# Shaping a nanobody against GEK1

The target is GEK1, a D-aminoacyl-tRNA deacylase from Arabidopsis thaliana. The site consists mostly of loops and mixes basic, acidic and hydrophobic side chains with several histidines. All structures and outcomes here are computational predictions, untested by experiment.

Target sequence: MVTLIVATTADPASINPAAALLAMPGWTAGPILPPDIKSFSNKQTRVIQHDRSIVKEDDLDLRWEEATGEVVDEVIFLSRHTAVSNRPALTVHPIGVLHLKDGESPPQGGKPGWAALPSTRIGPWFRLLKKMAEAHGLVPEFEITLEATHHGPITNKPTMFLEIGSTEEYWKRQDAAQVMALLMWEGLGLGGSEEVGKWKSETGKRKVLLGIGGGHYAPRHMDIALKDDIWVGHLLSGYSLPMEDPTQTKTTPGENYIGGNWRQSIKAAFEATKASFPGGEILAHLDHKSFKGWQKKAITEFLAEESINVGKPNDFT

Starting nanobody: EVQLVESGGGLVQPGGSLRLSCAASGFTFSSYEMSWVRQAPGKGLEWVATIYTGGGSTDYVDSVKGRFTISRDNAKKSLYLQMNSLRAEDTAVYYCARVSEDFWSGYYGMDVRGQGTLVTVSS

Modelled complex:
Amino acid sequence: MVTLIVATTADPASINPAAALLAMPGWTAGPILPPDIKSFSNKQTRVIQHDRSIVKEDDLDLRWEEATGEVVDEVIFLSRHTAVSNRPALTVHPIGVLHLKDGESPPQGGKPGWAALPSTRIGPWFRLLKKMAEAHGLVPEFEITLEATHHGPITNKPTMFLEIGSTEEYWKRQDAAQVMALLMWEGLGLGGSEEVGKWKSETGKRKVLLGIGGGHYAPRHMDIALKDDIWVGHLLSGYSLPMEDPTQTKTTPGENYIGGNWRQSIKAAFEATKASFPGGEILAHLDHKSFKGWQKKAITEFLAEESINVGKPNDFT
Amino acid sequence: EVQLVESGGGLVQPGGSLRLSCAASGFTFSSYEMSWVRQAPGKGLEWVATIYTGGGSTDYVDSVKGRFTISRDNAKKSLYLQMNSLRAEDTAVYYCARVSEDFWSGYYGMDVRGQGTLVTVSS
């Protein structure tokens, strides 16, 4: 079983961290994945380099298995981060397209209503990245942050994105690329140290964060993710929870239905998180400031109906 | 300051053609995926088309495939939408958008800044 790292030559924030990782010891040339994708091998890690949009190359895990016979255990994507603020950032996030309804086309890949299996490494590697960025003098210039679940491509195995942002000047930063390479090197145990963030049968009932609400950078959920031994599943921003305002729809007494696909979004994110963390204790954490009273009540009632436990910050120990 | 200025809208008969333009400034245009989105009267925003940074890869909503062509000129910092075989249901205000992860992801991850340009398809 192998870890598949995906880079694209179309993106300096993708290819530069991959190149920095490949400059470390132990890499050998691997097979060419159809149609013409180069690969490299080191222990249980495989790096592939394509030349297309990172969010549009679907099913690379299954395509690797078909071409090589090797089972993919997880997928890590290297990408640029874009932001309206243009501020520098190093980010980690799960993927999915939870805000779209049937018939809508996702311009950034994936498929409507879908959440990928989240990588178990998201929480532990976010903390490791923060330490490494600090040790290498990138803080406070670069903000080190999680992002809420968003975009594609389609994958079938636990997945995360590692990103450098947020402008071409920062996408090209070699010191940032080196820190991302060191994160992967240490996190995957390629230098001989114990790997970081793998979910093992001994991990047991560790706490797993399912973030509900908040903005794209998940500020309330990040406080929890910074705690030792906390694992991170999906993080649903407000844009992943479309809810129809009941004051703008006709309802009859006793019919308190709240329209929108927010139920499906929560359910999809919960089930994907559960699948990635067998035996884990999943706690949904609500960013209270992002919800009106009617929204919070509806979400809390739905979580209870689905037997999804709610966690306050102090419950994550 | 990021600016996006749309132009080229107008009144056209069904089956007609229009070409929309978007002039961009205040950011490195060639480094961003760019989109057209539209808003029909009384409706929400609908994504229409996206073009990637190199200009060779494009995506379209199904209702416009084969009729609309998105293109870009990085040297002129301009985005275009060639609209052929126009239908009444294409009537909308058209906006160009910079694709941005932290604004809206997926369908709604569109940084809309301009006033848009009105396209009216009517006999």
């Amino acid at each position: 079983m192998v870890t598949l790292i995906v880079a694209t030559t179309a993106d300096p924030a993708s290819i530069n961290p991959a190149a920095a990782l490949l400059a470390m010891p132990g890499w050998t040339a691997g097979p060419i994945l159809p149609p013409d994708i180069k690969s490299f091998s080191n222990k249980q890690t495989r790096v592939i380099q394509h030349d297309r949009s990172i969010v549009k190359e679907d099913d690379l895990d299954l395509r690797w298995e078909e071409a090589t016979g090797e089972v993919v255990d997880e997928v890590i994507f290297l990408s640029r981060h874009t932001a309206v603020s243009n501020r520098p950032a190093l980010t980690v996030h799960p993927i999915g397209v939870l805000h779209l309804k049937d018939g809508e086309s996702p311009p950034q890949g994936g498929k409507p209503g879908w959440a990928a299996l989240p990588s178990t490494r998201i929480g532990p590697w976010f903390r490791l990245l923060k330490k490494m960025a600090e040790a290498h003098g990138l803080v406070p210039e670069f903000e080190i942050t999680l992002e809420a679940t968003h975009h594609g491509p389609i994958t079938n195995k636990p997945t995360m994105f590692l990103e450098i942002g947020s402008t071409e000047e920062y996408w090209k930063r070699q010191d940032a690329a080196q820190v991302m390479a060191l994160l992967m090197w240490e996190g995957l145990g390629l230098g001989g140290s114990e790997e970081v963030g793998k979910w093992k049968s001994e991990t047991g009932k560790r706490k797993v964060l399912l973030g509900i609400g908040g903005g794209h950078y998940a500020p309330r959920h990040m406080d929890i993710a910074l705690k030792d031994d906390i694992w991170v599943g999906h993080l649903l921003s407000g844009y992943s929870l479309p809810m129809e305002d009941p004051t703008q729809t006709k309802t009859t007494p006793g019919e308190n239905y709240i329209g929108g696909n927010w139920r499906q979004s929560i359910k999809a994110a919960f089930e994907a998180t559960k699948a990635s963390f067998p035996g884990g204790e999943i706690l949904a954490h609500l960013d209270h400031k992002s919800f009106k009273g009617w929204q919070k009540k509806a979400i809390t009632e739905f979580l209870a109906e689905e037997s999804i436990n709610v966690g306050k910050p102090n419950d994550f120990t | 300051e990021v600016q996006l200025v749309e132009s080229g809208g107008g009144l056209v008969q069904p089956g007609g053609s229009l070409r929309l333009s978007c002039a961009a400034s205040g950011f490195t245009f060639s480094s961003y995926e760019m989109s057209w989105v539209r808003q029909a009267p009384g409706k929400g925003l609908e994504w229409v088309a996206t073009i990637y940074t190199g200009g060779g890869s494009t995506d379209y909503v199904d209702s416009v495939k084969g009729r609309f062509t998105i293109s870009r000129d990085n040297a002129k910092k301009s985005l275009y939408l060639q609209m052929n075989s126009l239908r009444a249901e294409d009537t909308a205000v058209y906006y160009c958008a910079r694709v941005s992860e932290d604004f809206w992801s997926g369908y709604y991850g569109m940084d809309v800044r301009g006033q848009g340009t009105l396209v009216t398809v009517s006999s």

Numbering is sequential along each chain, and residues belong to the nanobody unless labelled as the target's. Each mutant is compared with the parent sequence, the best design so far.

## 1. S31D/F103Y/W104G

The starting nanobody has no reliable placement on the target, so its contacts are unknown. What happens if CDR1 gains an acid, S31D, while CDR3 gains a hydroxyl and loses a large ring, F103Y/W104G?

Result: Predicted binding is unchanged and remains poor. The placement is still uncertain, and the parent sequence stays.

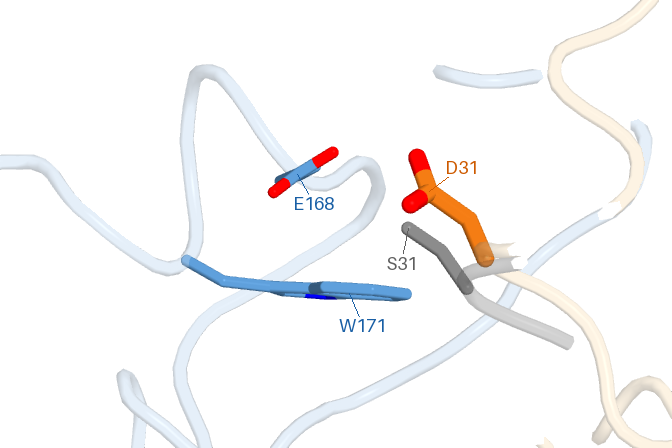
S31D near target E168 and W171, with the old side chain gray, the new one orange and target residues blue. Only one of the repeated predictions is pictured each time, with dashes for its possible hydrogen bonds; the text goes by what most predictions agree on, which may be fewer bonds.

## 2. S100F

What does S100F do by replacing a small polar CDR3 residue with an aromatic one?

Result: Predicted affinity is about the same. No dependable contacts emerge, and the mutation is dropped.

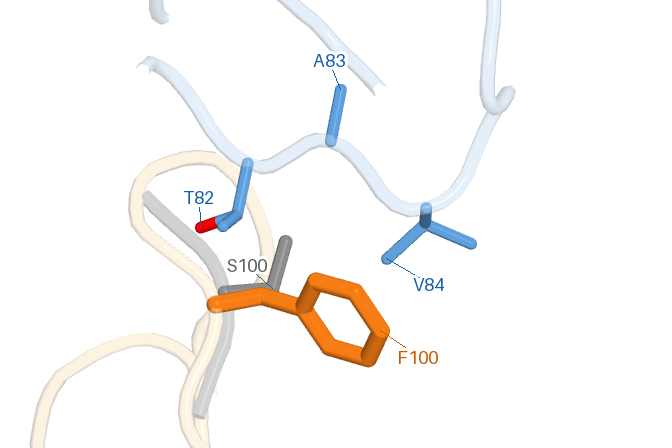
S100F beside target T82, A83 and V84.

## 3. S31Y/V99I

How does the nanobody fare with a ring in CDR1, S31Y, and a slightly larger branched residue in CDR3, V99I?

Result: Predicted binding is just as poor, with the placement unresolved. The parent sequence stays.

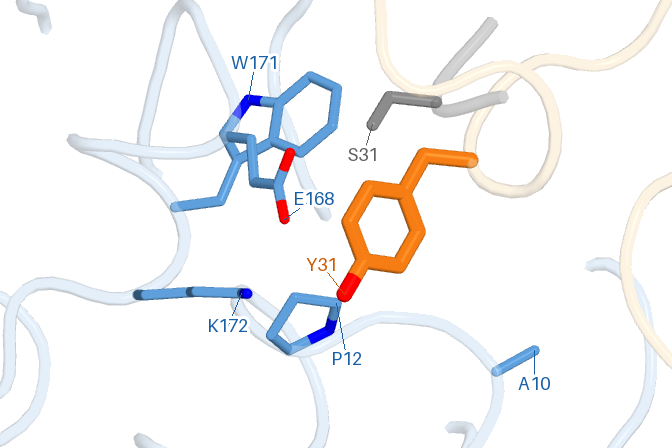
S31Y near target P12, E168 and W171.

## 4. V99I

What about V99I alone, adding a single carbon at the base of CDR3?

Result: This mutation is expected to enhance affinity and is carried forward. The placement remains too uncertain for contacts to explain why. The comparison suggests that Y31 offsets the benefit in mutant 3.

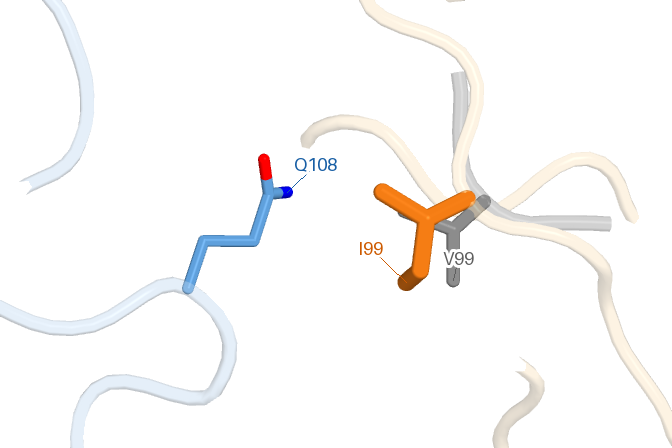
V99I beside target Q108.

## 5. G54N/E101S/D102H/F103M

G54N gives a CDR2 glycine a side chain, while E101S/D102H/F103M removes two acids and a phenyl ring from CDR3. Which way does the prediction move?

Result: Predicted affinity is lower, and the mutant is discarded. Without a trustworthy interface, the cause is unclear.

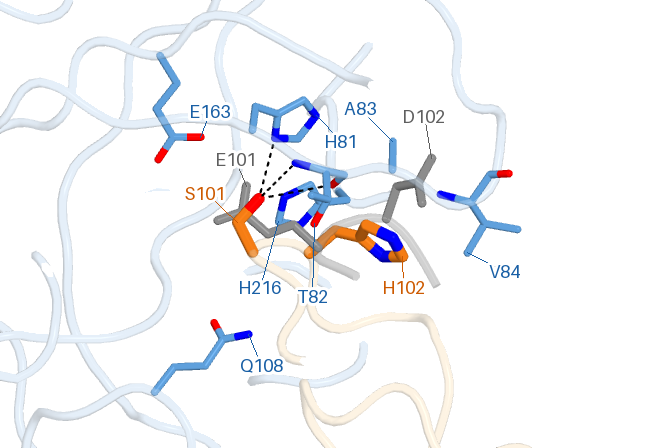
E101S/D102H near target H81, T82, E163 and H216.

## 6. I99V/E101D

What if CDR3 returns to valine and shortens an acid, through I99V/E101D?

Result: Predicted binding is essentially unchanged, so the parent sequence keeps I99 and E101. D101 might compensate for losing isoleucine, but there are no reliable contacts to support this.

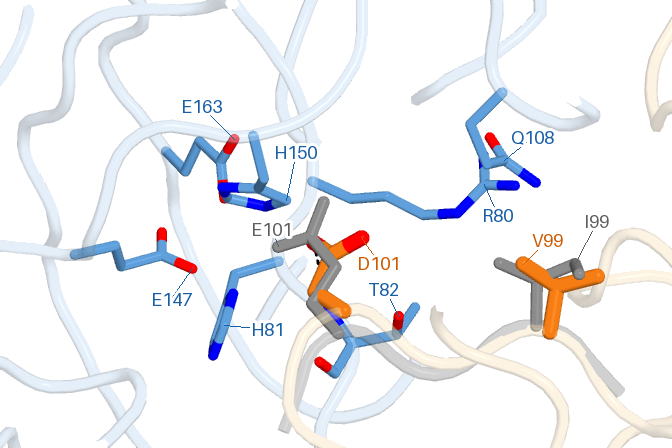
I99V/E101D near target H81, T82, Q108 and H150.

## 7. T28H/S100Q/D102L/F103I/W104M

T28H alters CDR1, while S100Q/D102L/F103I/W104M gives CDR3 a glutamine and a run of nonaromatic hydrophobic residues. How does that combination do?

Result: These mutations are expected to hurt and are dropped. The binding geometry is still undefined and offers no explanation.

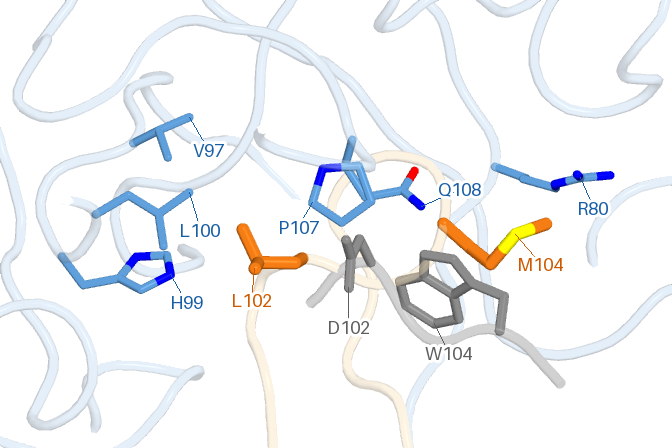
D102L/W104M near target H99, P107 and Q108, with the old binder laid onto the new pose.

## 8. T50V/T53S/G56S/S57E/W104E

The parent sequence still lacks defined contacts. What follows from reworking CDR2 with T50V/T53S/G56S/S57E and exchanging a CDR3 tryptophan for an acid, W104E?

Result: Predicted binding is improved, and this becomes the parent sequence. The nanobody now has a definite placement. E57 forms a salt bridge with target R52, lies against target K56 and hydrogen-bonds to the backbone of target S53. E104 rests on target H216 and hydrogen-bonds to its backbone.

V50 meets target P107, the nanobody's S53 grazes target R80, and S56 has no lasting contact. An acid facing basic residues and a hydrophobic group against proline plausibly contribute, though no mutation is isolated.

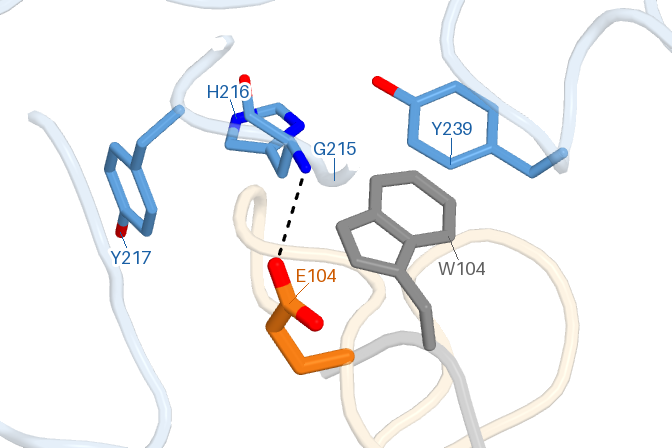
W104E beside target G215, H216, Y217 and Y239.

## 9. Y52M/E57Y/S100H

In CDR2, Y52 touches target S53 and K56 and hydrogen-bonds to the backbone of target P107, while E57 pairs with target R52. In CDR3, S100 bonds to the backbone of target V84. What does Y52M/E57Y/S100H do?

Result: Predicted affinity hardly moves, and the parent sequence stays. Those polar links disappear, as does the salt bridge from E33 to target R80. M52 now touches target R52 and S53, Y57 meets target K56, and H100 meets target A83 and V84. New hydrogen bonds from S31, E101 and D102 may balance the losses.

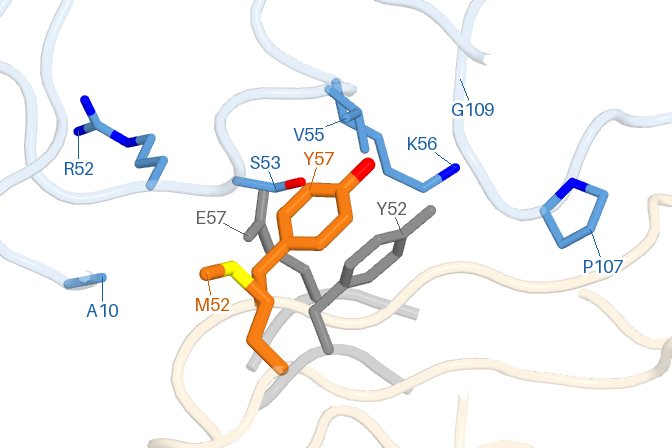
Y52M/E57Y near target R52, S53, K56 and P107.

## 10. F103W/E104D/G109Y

In CDR3, F103 lies against target H150 and Y239, E104 bonds to target H216, and G109 brushes target Q108. What comes of two larger residues and a shorter acid, F103W/E104D/G109Y?

Result: Predicted binding is sharply reduced, and the mutant is discarded. The nanobody loses its defined placement. Added bulk may keep CDR3 from fitting, but no single mutation can be blamed.

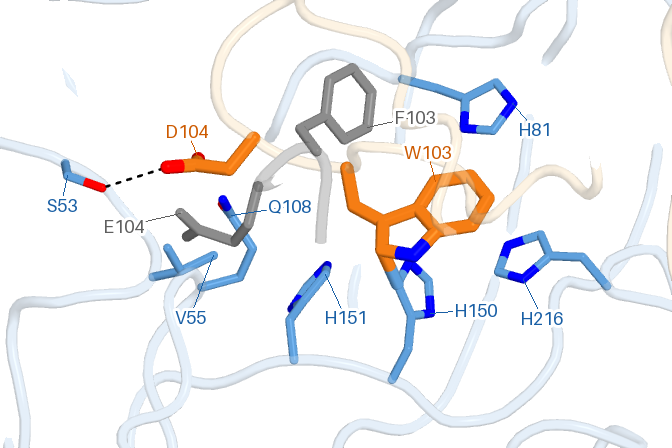
F103W/E104D near target H81, Q108, H150 and H216, with the old binder laid onto the new pose.

## 11. S30D/E104D/S105T

S30 in CDR1 has no stable partner. In CDR3, E104 bonds to target H216, and S105 only skims target V84. How does S30D/E104D/S105T compare?

Result: Predicted affinity is higher, and all three mutations are kept. D104 retains the bond to the backbone of target H216 and also touches target G215. T105 settles against target V84, while D30 remains without a steady partner.

Nearby, the backbones of E101 and D102 gain hydrogen bonds to target H150 and T82, respectively, and F103 reaches target Q108. E101 no longer sits near the like charge of target E147, although bonds to target H81 and V84 are lost. A shorter acid and threonine's extra methyl may together seat the loop more snugly.

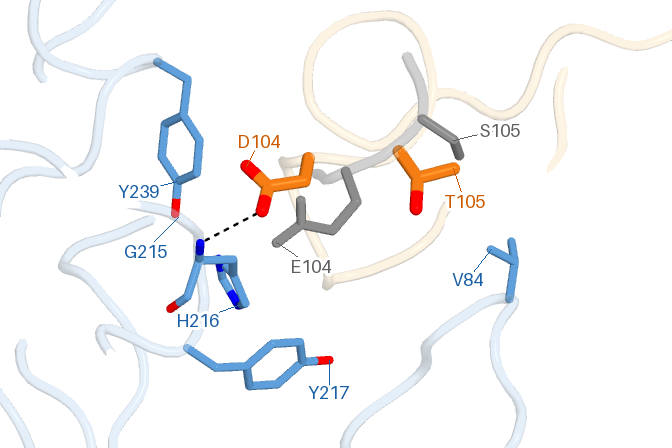
E104D/S105T beside target V84, G215 and H216.

## 12. F103W

F103 now sits among target Q108, H150 and Y239. What does the larger ring of F103W do on its own?

Result: Predicted binding is about unchanged, so F103 stays. W103 keeps those partners and adds target H99. However, D59 loses its salt bridge to target K56, D102 leaves target H216, and T105 leaves target V84. The gains and losses may cancel.

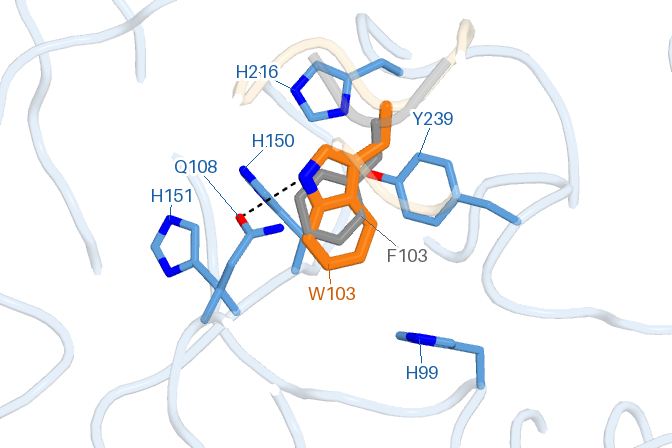
F103W among target H99, Q108, H150 and Y239.

## 13. I99M/F103W

I99 and F103 both touch target Q108. What if the same tryptophan comes with a longer, unbranched residue at the CDR3 base, I99M/F103W?

Result: The pair is expected to reduce affinity greatly and is dropped. M99 shifts to target P107. W103 adds contacts with target H99 and H151 and a hydrogen bond to target Q108, yet E101 and D102 lose their backbone pairing with target T82.

Since F103W alone is about neutral, the comparison implicates I99M, at least alongside tryptophan. Isoleucine may support the loop shape that allows this pairing.

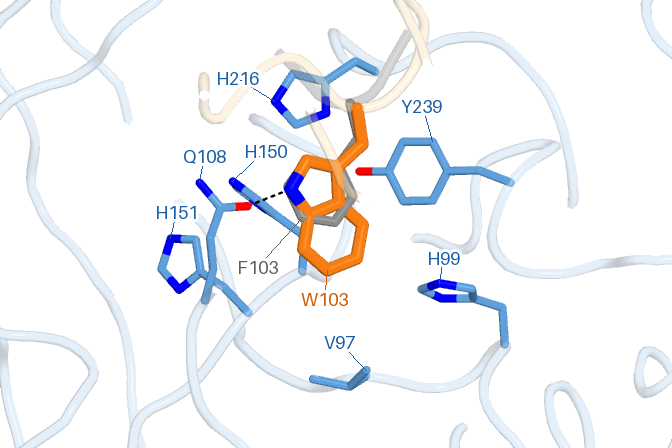
F103W among target H99, Q108, H150, H151 and Y239.

## 14. D30S/T105S/Y108W

D30 in CDR1 has no consistent contact. In CDR3, T105 rests on target V84, and Y108 on target H99 and Y239. What happens when two serines return and a ring grows, D30S/T105S/Y108W?

Result: Predicted affinity is lower, and the parent sequence stays. S30 has no steady partner either, and S105 still meets target V84. W108 keeps target H99 but trades target Y239 for target L100, while D102 loses contact with target H216. The larger ring may displace CDR3, though the reversions could also matter.

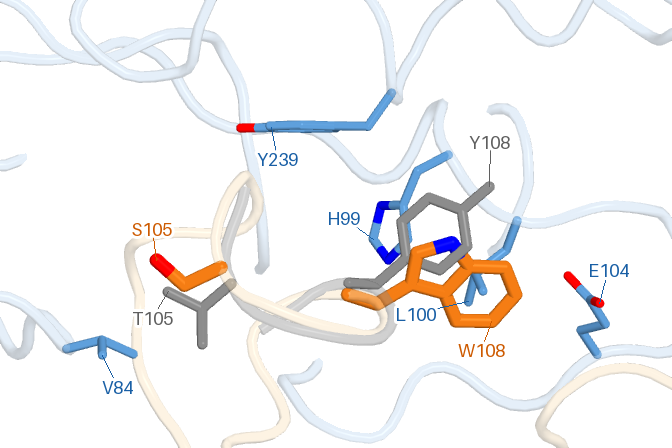
T105S/Y108W near target V84, H99, L100 and Y239.

## What does GEK1 want from a binder?

The best design is mutant 11, carrying S30D/T50V/T53S/G56S/S57E/V99I/W104D/S105T relative to the start. Its predicted binding is greatly improved, and its interface is modelled with moderate confidence.

Final nanobody: EVQLVESGGGLVQPGGSLRLSCAASGFTFDSYEMSWVRQAPGKGLEWVAVIYSGGSETDYVDSVKGRFTISRDNAKKSLYLQMNSLRAEDTAVYYCARISEDFDTGYYGMDVRGQGTLVTVSS

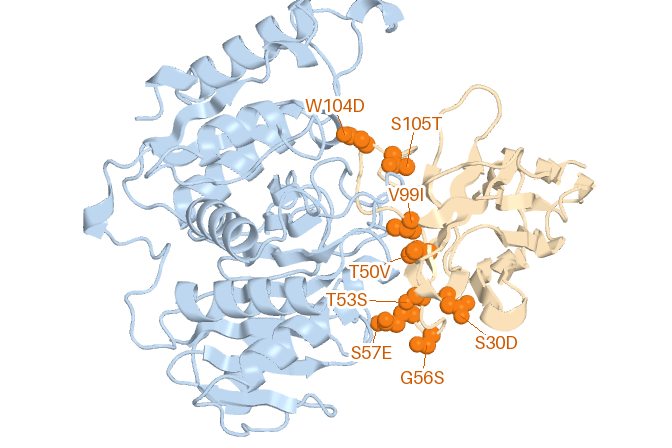
The final complex, with the target pale blue, the nanobody pale orange and side chains that differ from the start as orange spheres.

The predictions favor a CDR3 whose backbone at E101 and D102 pairs with target T82. Around it, they favor isoleucine at 99 against target Q108, a short acid at 104 by target H216, and a small side chain such as threonine at 105 against target V84. Aromatic F103 and Y108 share target Y239.

Outside CDR3, the favored design sets acids against basic residues: E33 with target R80, E57 near target R52, and D59 with target K56. Framework W47 joins Y52 and M110 around target P107. Support for the choices at 57, 104 and 105 comes only from grouped mutations, and the roles of unmutated residues rest on contacts alone.

Extra bulk in CDR3 brings no predicted gain beyond V99I. Tryptophan at 103 is tolerated alone, but the predictions argue against the combinations containing M99, W108 or Y109. They appear to favor keeping the loop's backbone seated over adding side-chain contacts.